Scientist: The target is a DUF2195 family protein from Pseudomonas.

Target sequence: MLRTRLLVCLCLLSPLACSAEDIRLDNELADCAAVRLAPLAVQGNLATVEGDVELSKPIGDCACFSALARYTSSVEVEGVEQVLQQGLVNLKTGGKKTLVLASDPALIQGETTILTLSCAPPL

Starting nanobody, numbered sequentially along the chain: DVQLVESGGGVVQPGGSLRLSCVASGYSVSNLEMGWYRQAPGKEREKVAHIYIGGATRYADSAKGRFTISRDESKNTVYLQMNSLRPEDTAAYYCRAENPVRRRRYWGQGTLVTVSS

Folding the sequences together gives this model.
């Protein structure tokens, strides 16, 4: 099932280069928190992304249990979504947040990484 | 692997009710995070309801007070009870399971809900 964000990668010259650089954001908290992602970065052994979060209202107003959100980094392999990393991010305030997408950049080479932002489970 | 089969969709008039079922196999629903999502034509998929492993539930604003997610461990099934249905609830509804031990997410095939007079 292709998503509309697949077209963010302009595949003009080579079909093999289409998906290498993009992170597809699945923001389940968009009514409360807008997120703009910087390009993928490599820091030591980690693949990371910086998200700039702008809160329009607290995420509790999107039915979260607290100001904690959960992010999930995943890739689709053979029709199954495989989770590479999960973590918590404190959204009591907005601003820049660094998220770890993978413990090895090779795990996301040649794949579109799906970054899901959702409410953290209750404490 | 986990397999999910949705059922219970159909055509209903505004104000009506439907109960969707998502039968899981391959893993106990008590150890899965489960959710219902919907996608109307031309719109992005959205989460409608979620049930965490510990039983806490969460709903989109559009569903609050009208929809209830629940599970029945004896049938390994998660339900979405939909009441007071509106034309804007018309969509394909999908069940999703997330297995934190195996680090996998699984989707069902979807079931169509049409609300029209």
């Amino acid at each position: 099932m292709l998503r509309t964000r697949l077209l963010v990668c302009l595949c003009l010259l080579s079909p093999l280069a289409c998906s290498a650089e993009d992170i597809r954001l699945d923001n389940e908290l968009a009514d409360c928190a807008a997120v703009r992602l910087a390009p993928l970065a490599v820091q030591g052994n980690l693949a990371t992304v910086e998200g700039d979060v702008e809160l329009s209202k607290p995420i509790g107003d999107c039915a979260c249990f607290s100001a904690l959100a959960r992010y999930t980094s995943s890739v689709e392999v053979e029709g199954v979504e495989q989770v590479l990393q999960q973590g918590l991010v404190n959204l009591k305030t907005g601003g820049k947040k660094t998220l770890v997408l993978a413990s090895d950049p090779a795990l996301i080479q040649g794949e579109t990484t799906i970054l899901t932002l959702s409410c953290a489970p209750p404490l | 692997d986990v397999q999910l089969v949705e059922s219970g969709g159909g055509v209903v008039q505004p104000g009506g009710s439907l109960r969707l079922s998502c039968v899981a196999s391959g893993y106990s629903v008590s150890n899965l995070e489960m959710g219902w999502y919907r996608q109307a034509p031309g719109k992005e998929r959205e989460k409608v309801a979620h049930i965490y492993i510990g039983g806490a539930t969460r709903y989109a604003d559009s569903a609050k007070g009208r929809f209830t997610i629940s599970r029945d461990e004896s049938k390994n099934t998660v339900y979405l009870q939909m009441n007071s249905l509106r034309p804007e609830d018309t969509a394909a509804y999908y069940c999703r399971a997330e297995n934190p031990v195996r680090r996998r997410r699984y989707w069902g095939q979807g079931t169509l809900v049409t609300v029209s007079s």

Colleague: Every structure and every change in binding here is predicted rather than measured.

Scientist: The first step is R to F at position 103 in the binder's CDR3. R103 pairs backbone to backbone with target V83 and hydrogen-bonds to the backbone of L84. True or false: this mutation would cost some binding.

Colleague: False; it is predicted to gain binding and becomes the current lead. F103 gives up the L84 bond but keeps the backbone pairing and rests its ring against V83. Covering that nonpolar side chain probably outweighs the lost bond.

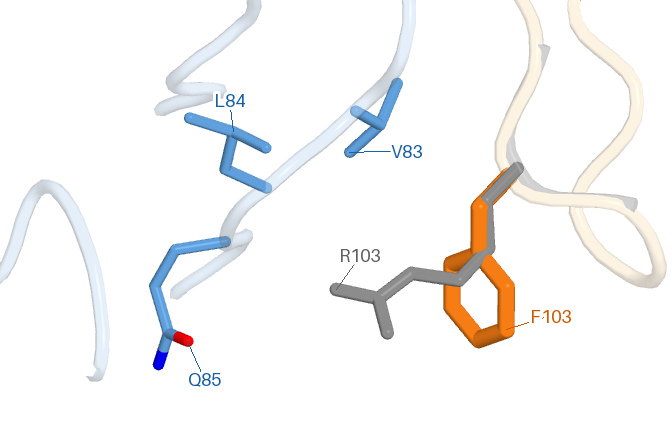
R to F at binder position 103 near target V83, L84 and Q85, with the old side chain gray, the new one orange and target residues blue. The close-ups each come from a single predicted structure, whose polar contacts are dashed; the discussion ignores those that don't recur across predictions.

Scientist: In CDR1, binder E33 forms a salt bridge with target R70. What's the binding outcome of E to R at position 33?

Colleague: A large predicted reduction, so the lead stays. No reliable bound arrangement emerges. The likely cause is that a positive charge now faces R70, turning attraction into repulsion.

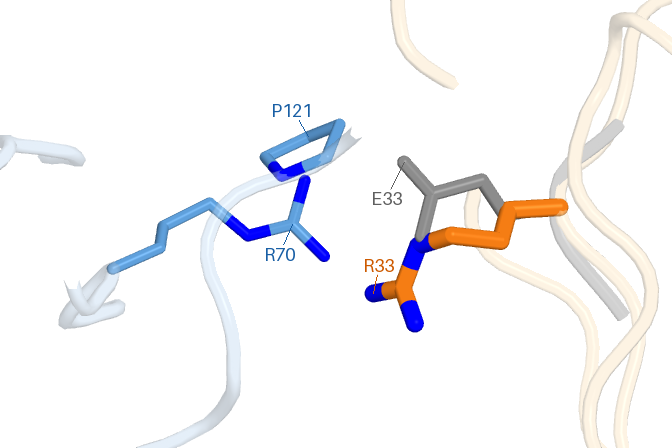
E to R at position 33, overlaid on the lead's pose, with target R70 and P121.

Scientist: Take F to I at position 103, where the ring lies against target V83 and the backbones pair. Is this variant predicted to bind more strongly?

Colleague: No, it appears to bind much more weakly and is dropped. I103 still touches V83, but the backbone hydrogen bond disappears, and a new salt bridge from binder E98 to target R70 doesn't compensate. Isoleucine branches close to the backbone, which may disturb the pairing here.

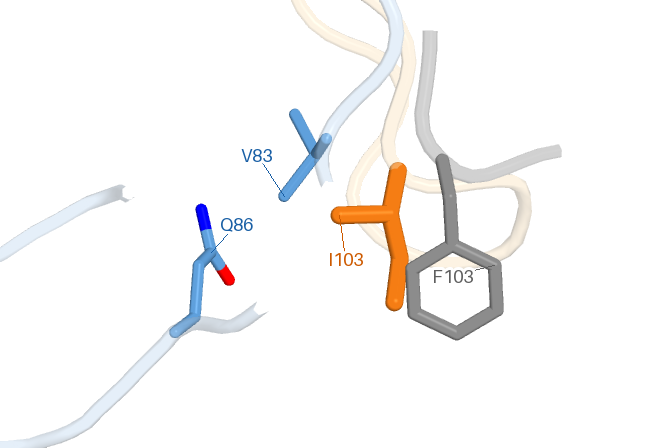
F to I at position 103, with target V83 and Q86.

Scientist: Binder R105 in CDR3 lies against target E81, making a backbone pairing and a salt bridge, and also hydrogen-bonds to T116. Could R to N at position 105 weaken the interaction?

Colleague: Unlikely; predicted binding stays similar, and the lead keeps R105. N105 preserves the backbone pairing, trades the salt bridge for a hydrogen bond to E81 and loses T116, while some contacts elsewhere rearrange. That suggests the positive charge is dispensable.

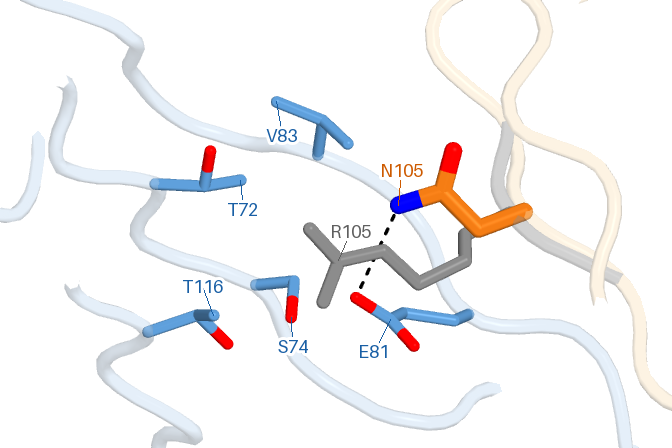
R to N at position 105, with target T72, S74, E81, V83 and T116.

Scientist: Now two together: E to R at position 33, the partner of target R70, and Y to R at position 106, a CDR3 residue resting on target V80. True or false: the pair would cost binding.

Colleague: True, much of the predicted binding is lost, and the model finds no convincing placement. Neither is kept. R33 does comparable damage alone, so we learn little about R106.

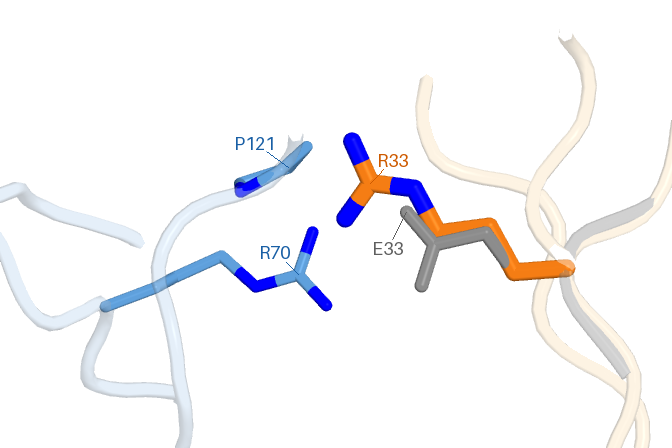
E to R at position 33 in the double variant, overlaid on the lead's pose, with target R70 and P121.

Scientist: Binder E98 in CDR3 hydrogen-bonds to target Q86, and F103 contacts V83. What's the outcome of E to S at position 98 with F to L at position 103?

Colleague: No meaningful shift in predicted binding, so the lead is unchanged. S98 makes no lasting contact, while L103 keeps both the backbone bond and the nonpolar contact with V83. Leucine may be a fair substitute for the ring, though the two mutations could offset each other.

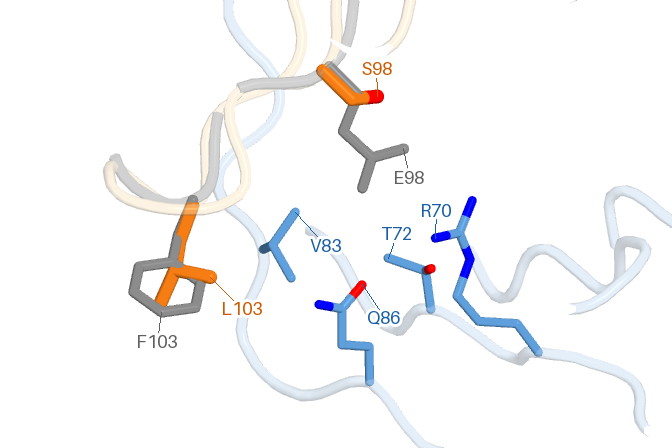
F to L at position 103 and E to S at position 98, with target R70, T72, V83 and Q86.

Scientist: Binder A56 in CDR2 touches target F65, and R104 in CDR3 lies across V80 and Q82. With A to S at position 56 and R to L at position 104, is binding predicted to be stronger?

Colleague: No, it appears far weaker, and both are discarded. S56 only grazes target F65 and P122, while L104 keeps the same neighbors as the arginine. A hydroxyl may suit that nonpolar patch poorly, but the contacts don't explain so large a drop, and neither mutation can be singled out.

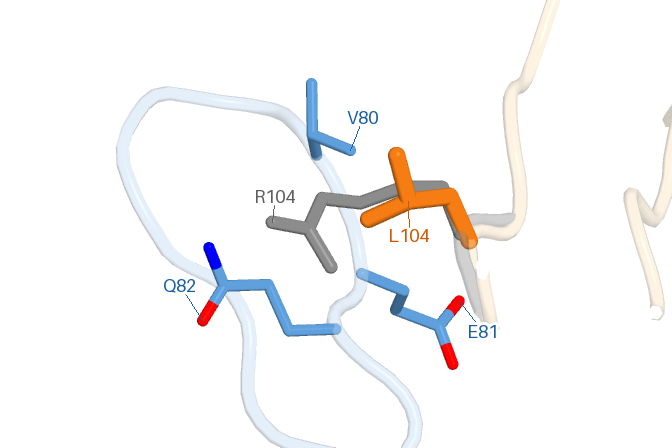
R to L at position 104, with target V80, E81 and Q82.

Scientist: Could F to N at position 103, replacing the ring that covers target V83, weaken the interaction?

Colleague: Yes, it likely weakens it greatly, so F103 stays. N103 keeps the backbone pairing and adds a hydrogen bond involving target Q82, but no longer covers V83. Binder E98 also loses its bond to Q86. Across the variants, this position seems to do best with backbone pairing and nonpolar contact together.

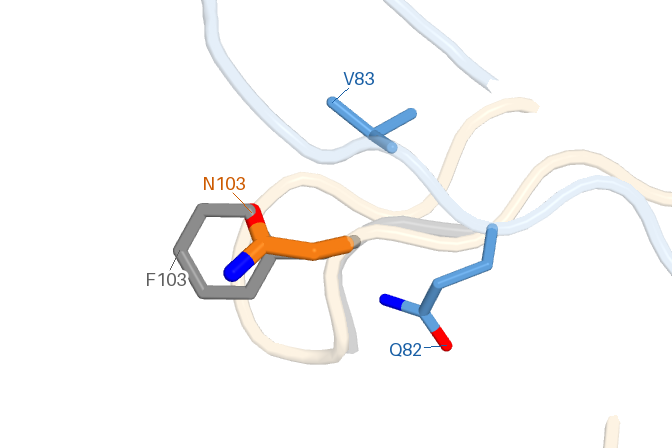
F to N at position 103, with target Q82 and V83.

Scientist: Binder Y106 rests on target V80. True or false: Y to S at position 106 would cost some binding.

Colleague: True, predicted binding falls, and the tyrosine stays. S106 has no stable contact with the target. Serine is presumably too small and polar to shield V80 as the ring does.

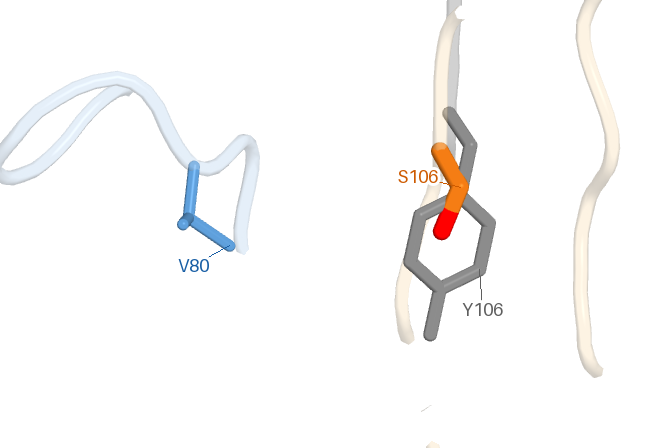
Y to S at position 106, with target V80.

Scientist: What's the outcome of E to M at position 33, in place of the salt bridge with target R70?

Colleague: A large predicted reduction, so it isn't kept. The binder shifts on the target, M33 settles against target L84 and L107, and binder R58 loses hold of target A63. Even a neutral replacement fares badly, suggesting that the salt bridge helps position the nanobody.

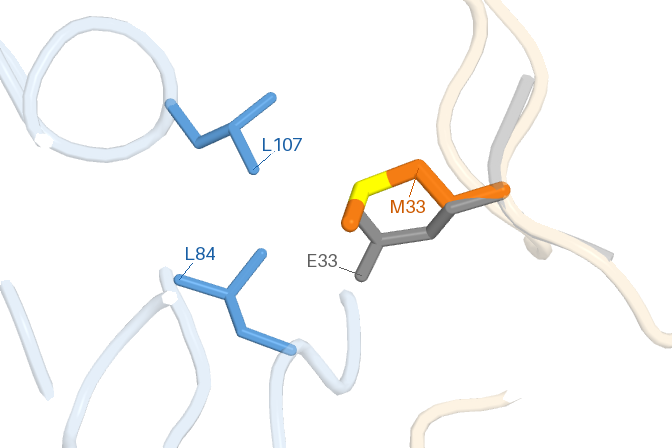
E to M at position 33, with the old binder overlaid on the new pose, near target L84 and L107.

Scientist: In CDR2, binder Y52 nestles against target F65, P121 and P122. Is Y to E at position 52 predicted to bind more strongly?

Colleague: No, it appears to bind far more weakly, with no dependable docking position, and is dropped. Aromatic rings stack well against phenylalanine and proline. Glutamate probably forfeits that and puts a charge on a nonpolar surface.

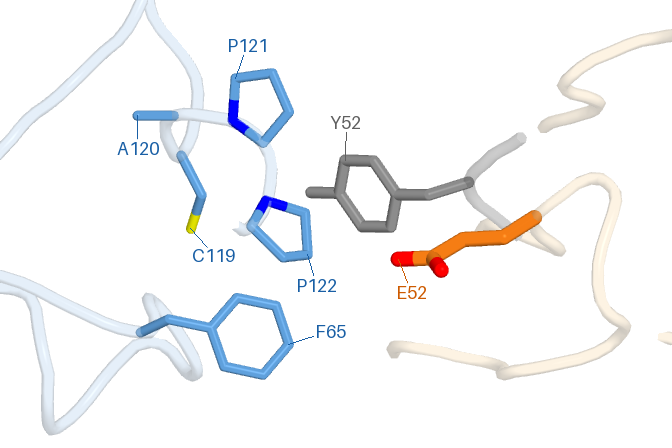
Y to E at position 52, with target F65, C119, A120, P121 and P122.

Scientist: Could E to S at position 33, where the glutamate pairs with target R70, weaken the interaction?

Colleague: Yes, it likely weakens it severely, and the complex can't be modelled with confidence. E33 stays. Positive, nonpolar and small polar replacements all fare badly, which points to the negative charge opposite R70 as the feature that matters.

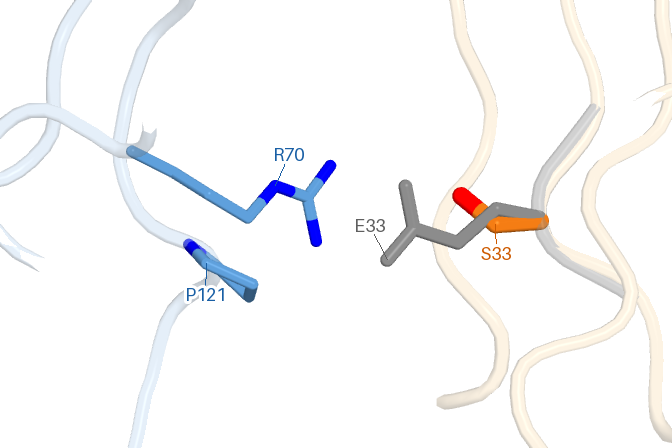
E to S at position 33, overlaid on the lead's pose, with target R70 and P121.

Scientist: Binder R58 in CDR2 hydrogen-bonds to the backbone of target A63 and leans on A63 and F65. True or false: R to K at position 58 would cost some binding.

Colleague: True, predicted binding declines, and the lead stands. K58 touches target A63 and C119 but loses both the hydrogen bond and F65. Keeping the charge apparently isn't enough, and either loss could be responsible.

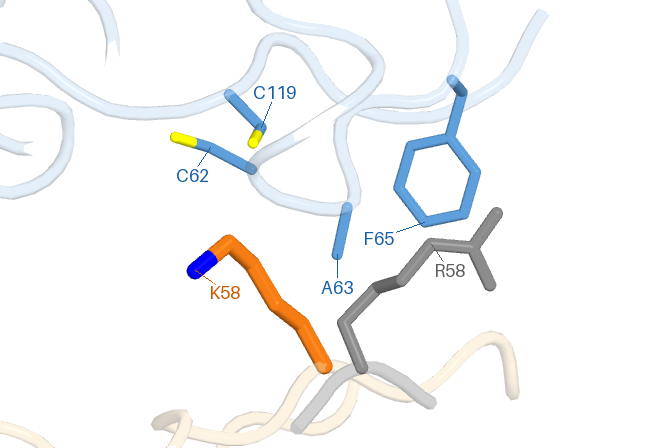
R to K at position 58, with target C62, A63, F65 and C119.

Scientist: What's the outcome of Y to N at position 52, the ring against target F65, P121 and P122?

Colleague: A large predicted reduction, with no trustworthy bound structure, so it is set aside. Asparagine is neutral, so charge alone seems not to explain the glutamate result. Both probably lack the broad, flat surface this patch favors.

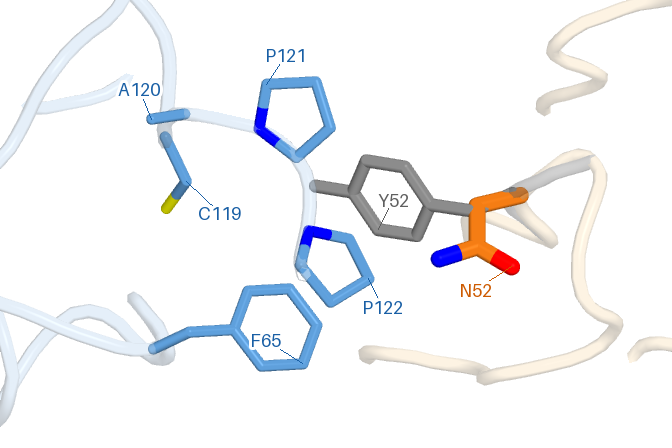
Y to N at position 52, overlaid on the lead's pose, with target F65, C119, A120, P121 and P122.

Scientist: Take R to I at position 58, where the arginine bonds to the backbone of target A63 and touches F65. Is it predicted to bind more strongly?

Colleague: Yes, it appears to, and it joins F103 in the current lead. I58 fits against target A63, F65 and C119 without the hydrogen bond. Nearby, binder Y52 gains a bond to the backbone of C119 and contact with A120, and binder A56 reaches P122. Lysine loses F65 while isoleucine keeps it, so nonpolar fit probably matters more here than charge or hydrogen bonding.

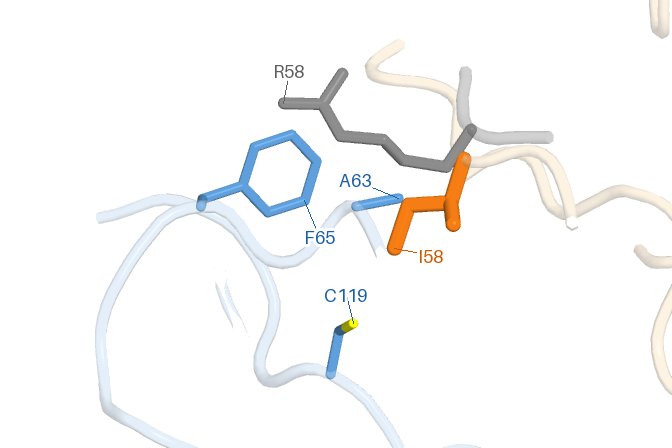
R to I at position 58, with target A63, F65 and C119.

Scientist: Binder Y52 now touches target F65, A120, P121 and P122 and bonds to C119, while P100 in CDR3 has no consistent contact. Could Y to W at position 52 with P to W at position 100 weaken the interaction?

Colleague: Unlikely; the pair is predicted to strengthen it, and both enter the lead. W52 keeps F65, P121 and P122 but loses A120 and the C119 bond, and binder A56 loses its contacts. W100 spreads over target R70, T72, V83 and Q86. That added surface plausibly helps, but neither tryptophan appears alone, so the credit belongs to the pair.

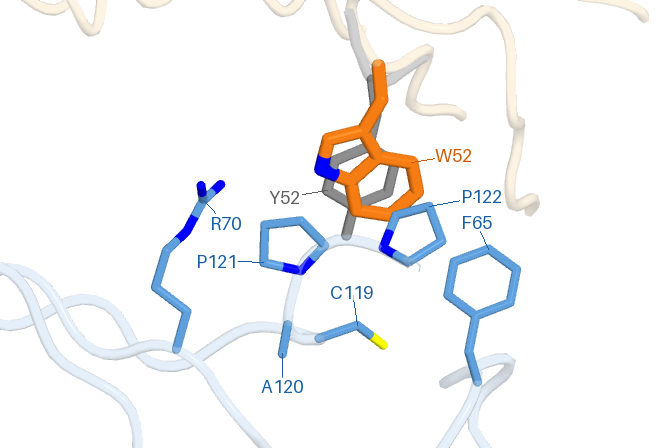
Y to W at position 52, with target F65, R70, C119, A120, P121 and P122.

Scientist: Which design is best overall?

Colleague: That last lead, carrying W52, I58, W100 and F103. Its interface is modelled confidently, and it is predicted to bind far better than the start.

Final sequence: DVQLVESGGGVVQPGGSLRLSCVASGYSVSNLEMGWYRQAPGKEREKVAHIWIGGATIYADSAKGRFTISRDESKNTVYLQMNSLRPEDTAAYYCRAENWVRFRRYWGQGTLVTVSS

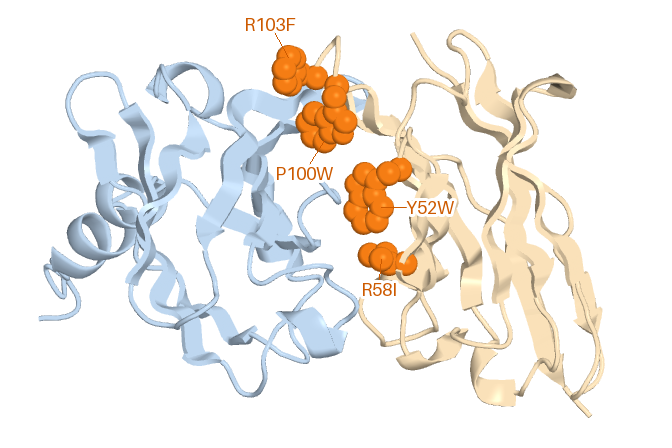
The final complex, with the target pale blue, the binder pale orange and side chains that differ from the start as orange spheres.

Scientist: So what does this target want from a binder?

Colleague: The predictions favor glutamate at binder position 33, facing target R70. On the target's nonpolar patch around A63, F65, C119, P121 and P122, they favor an aromatic ring at binder position 52 and a hydrophobic residue such as isoleucine at 58.

Along the target strand from V80 to V83, they favor backbone pairing through binder positions 103 and 105. Phenylalanine, or perhaps leucine, suits 103, while 105 tolerates asparagine. Tyrosine at 106 covers V80, and tryptophan at 100 extends the interface, at least alongside W52. Binder Y37, K47 and R96 also hold target E28 in the final model, though none is varied.

The predictions argue against losing the charge at 33, small polar or acidic residues at 52, lysine at 58, isoleucine or asparagine at 103, serine at 106, and S56 combined with L104.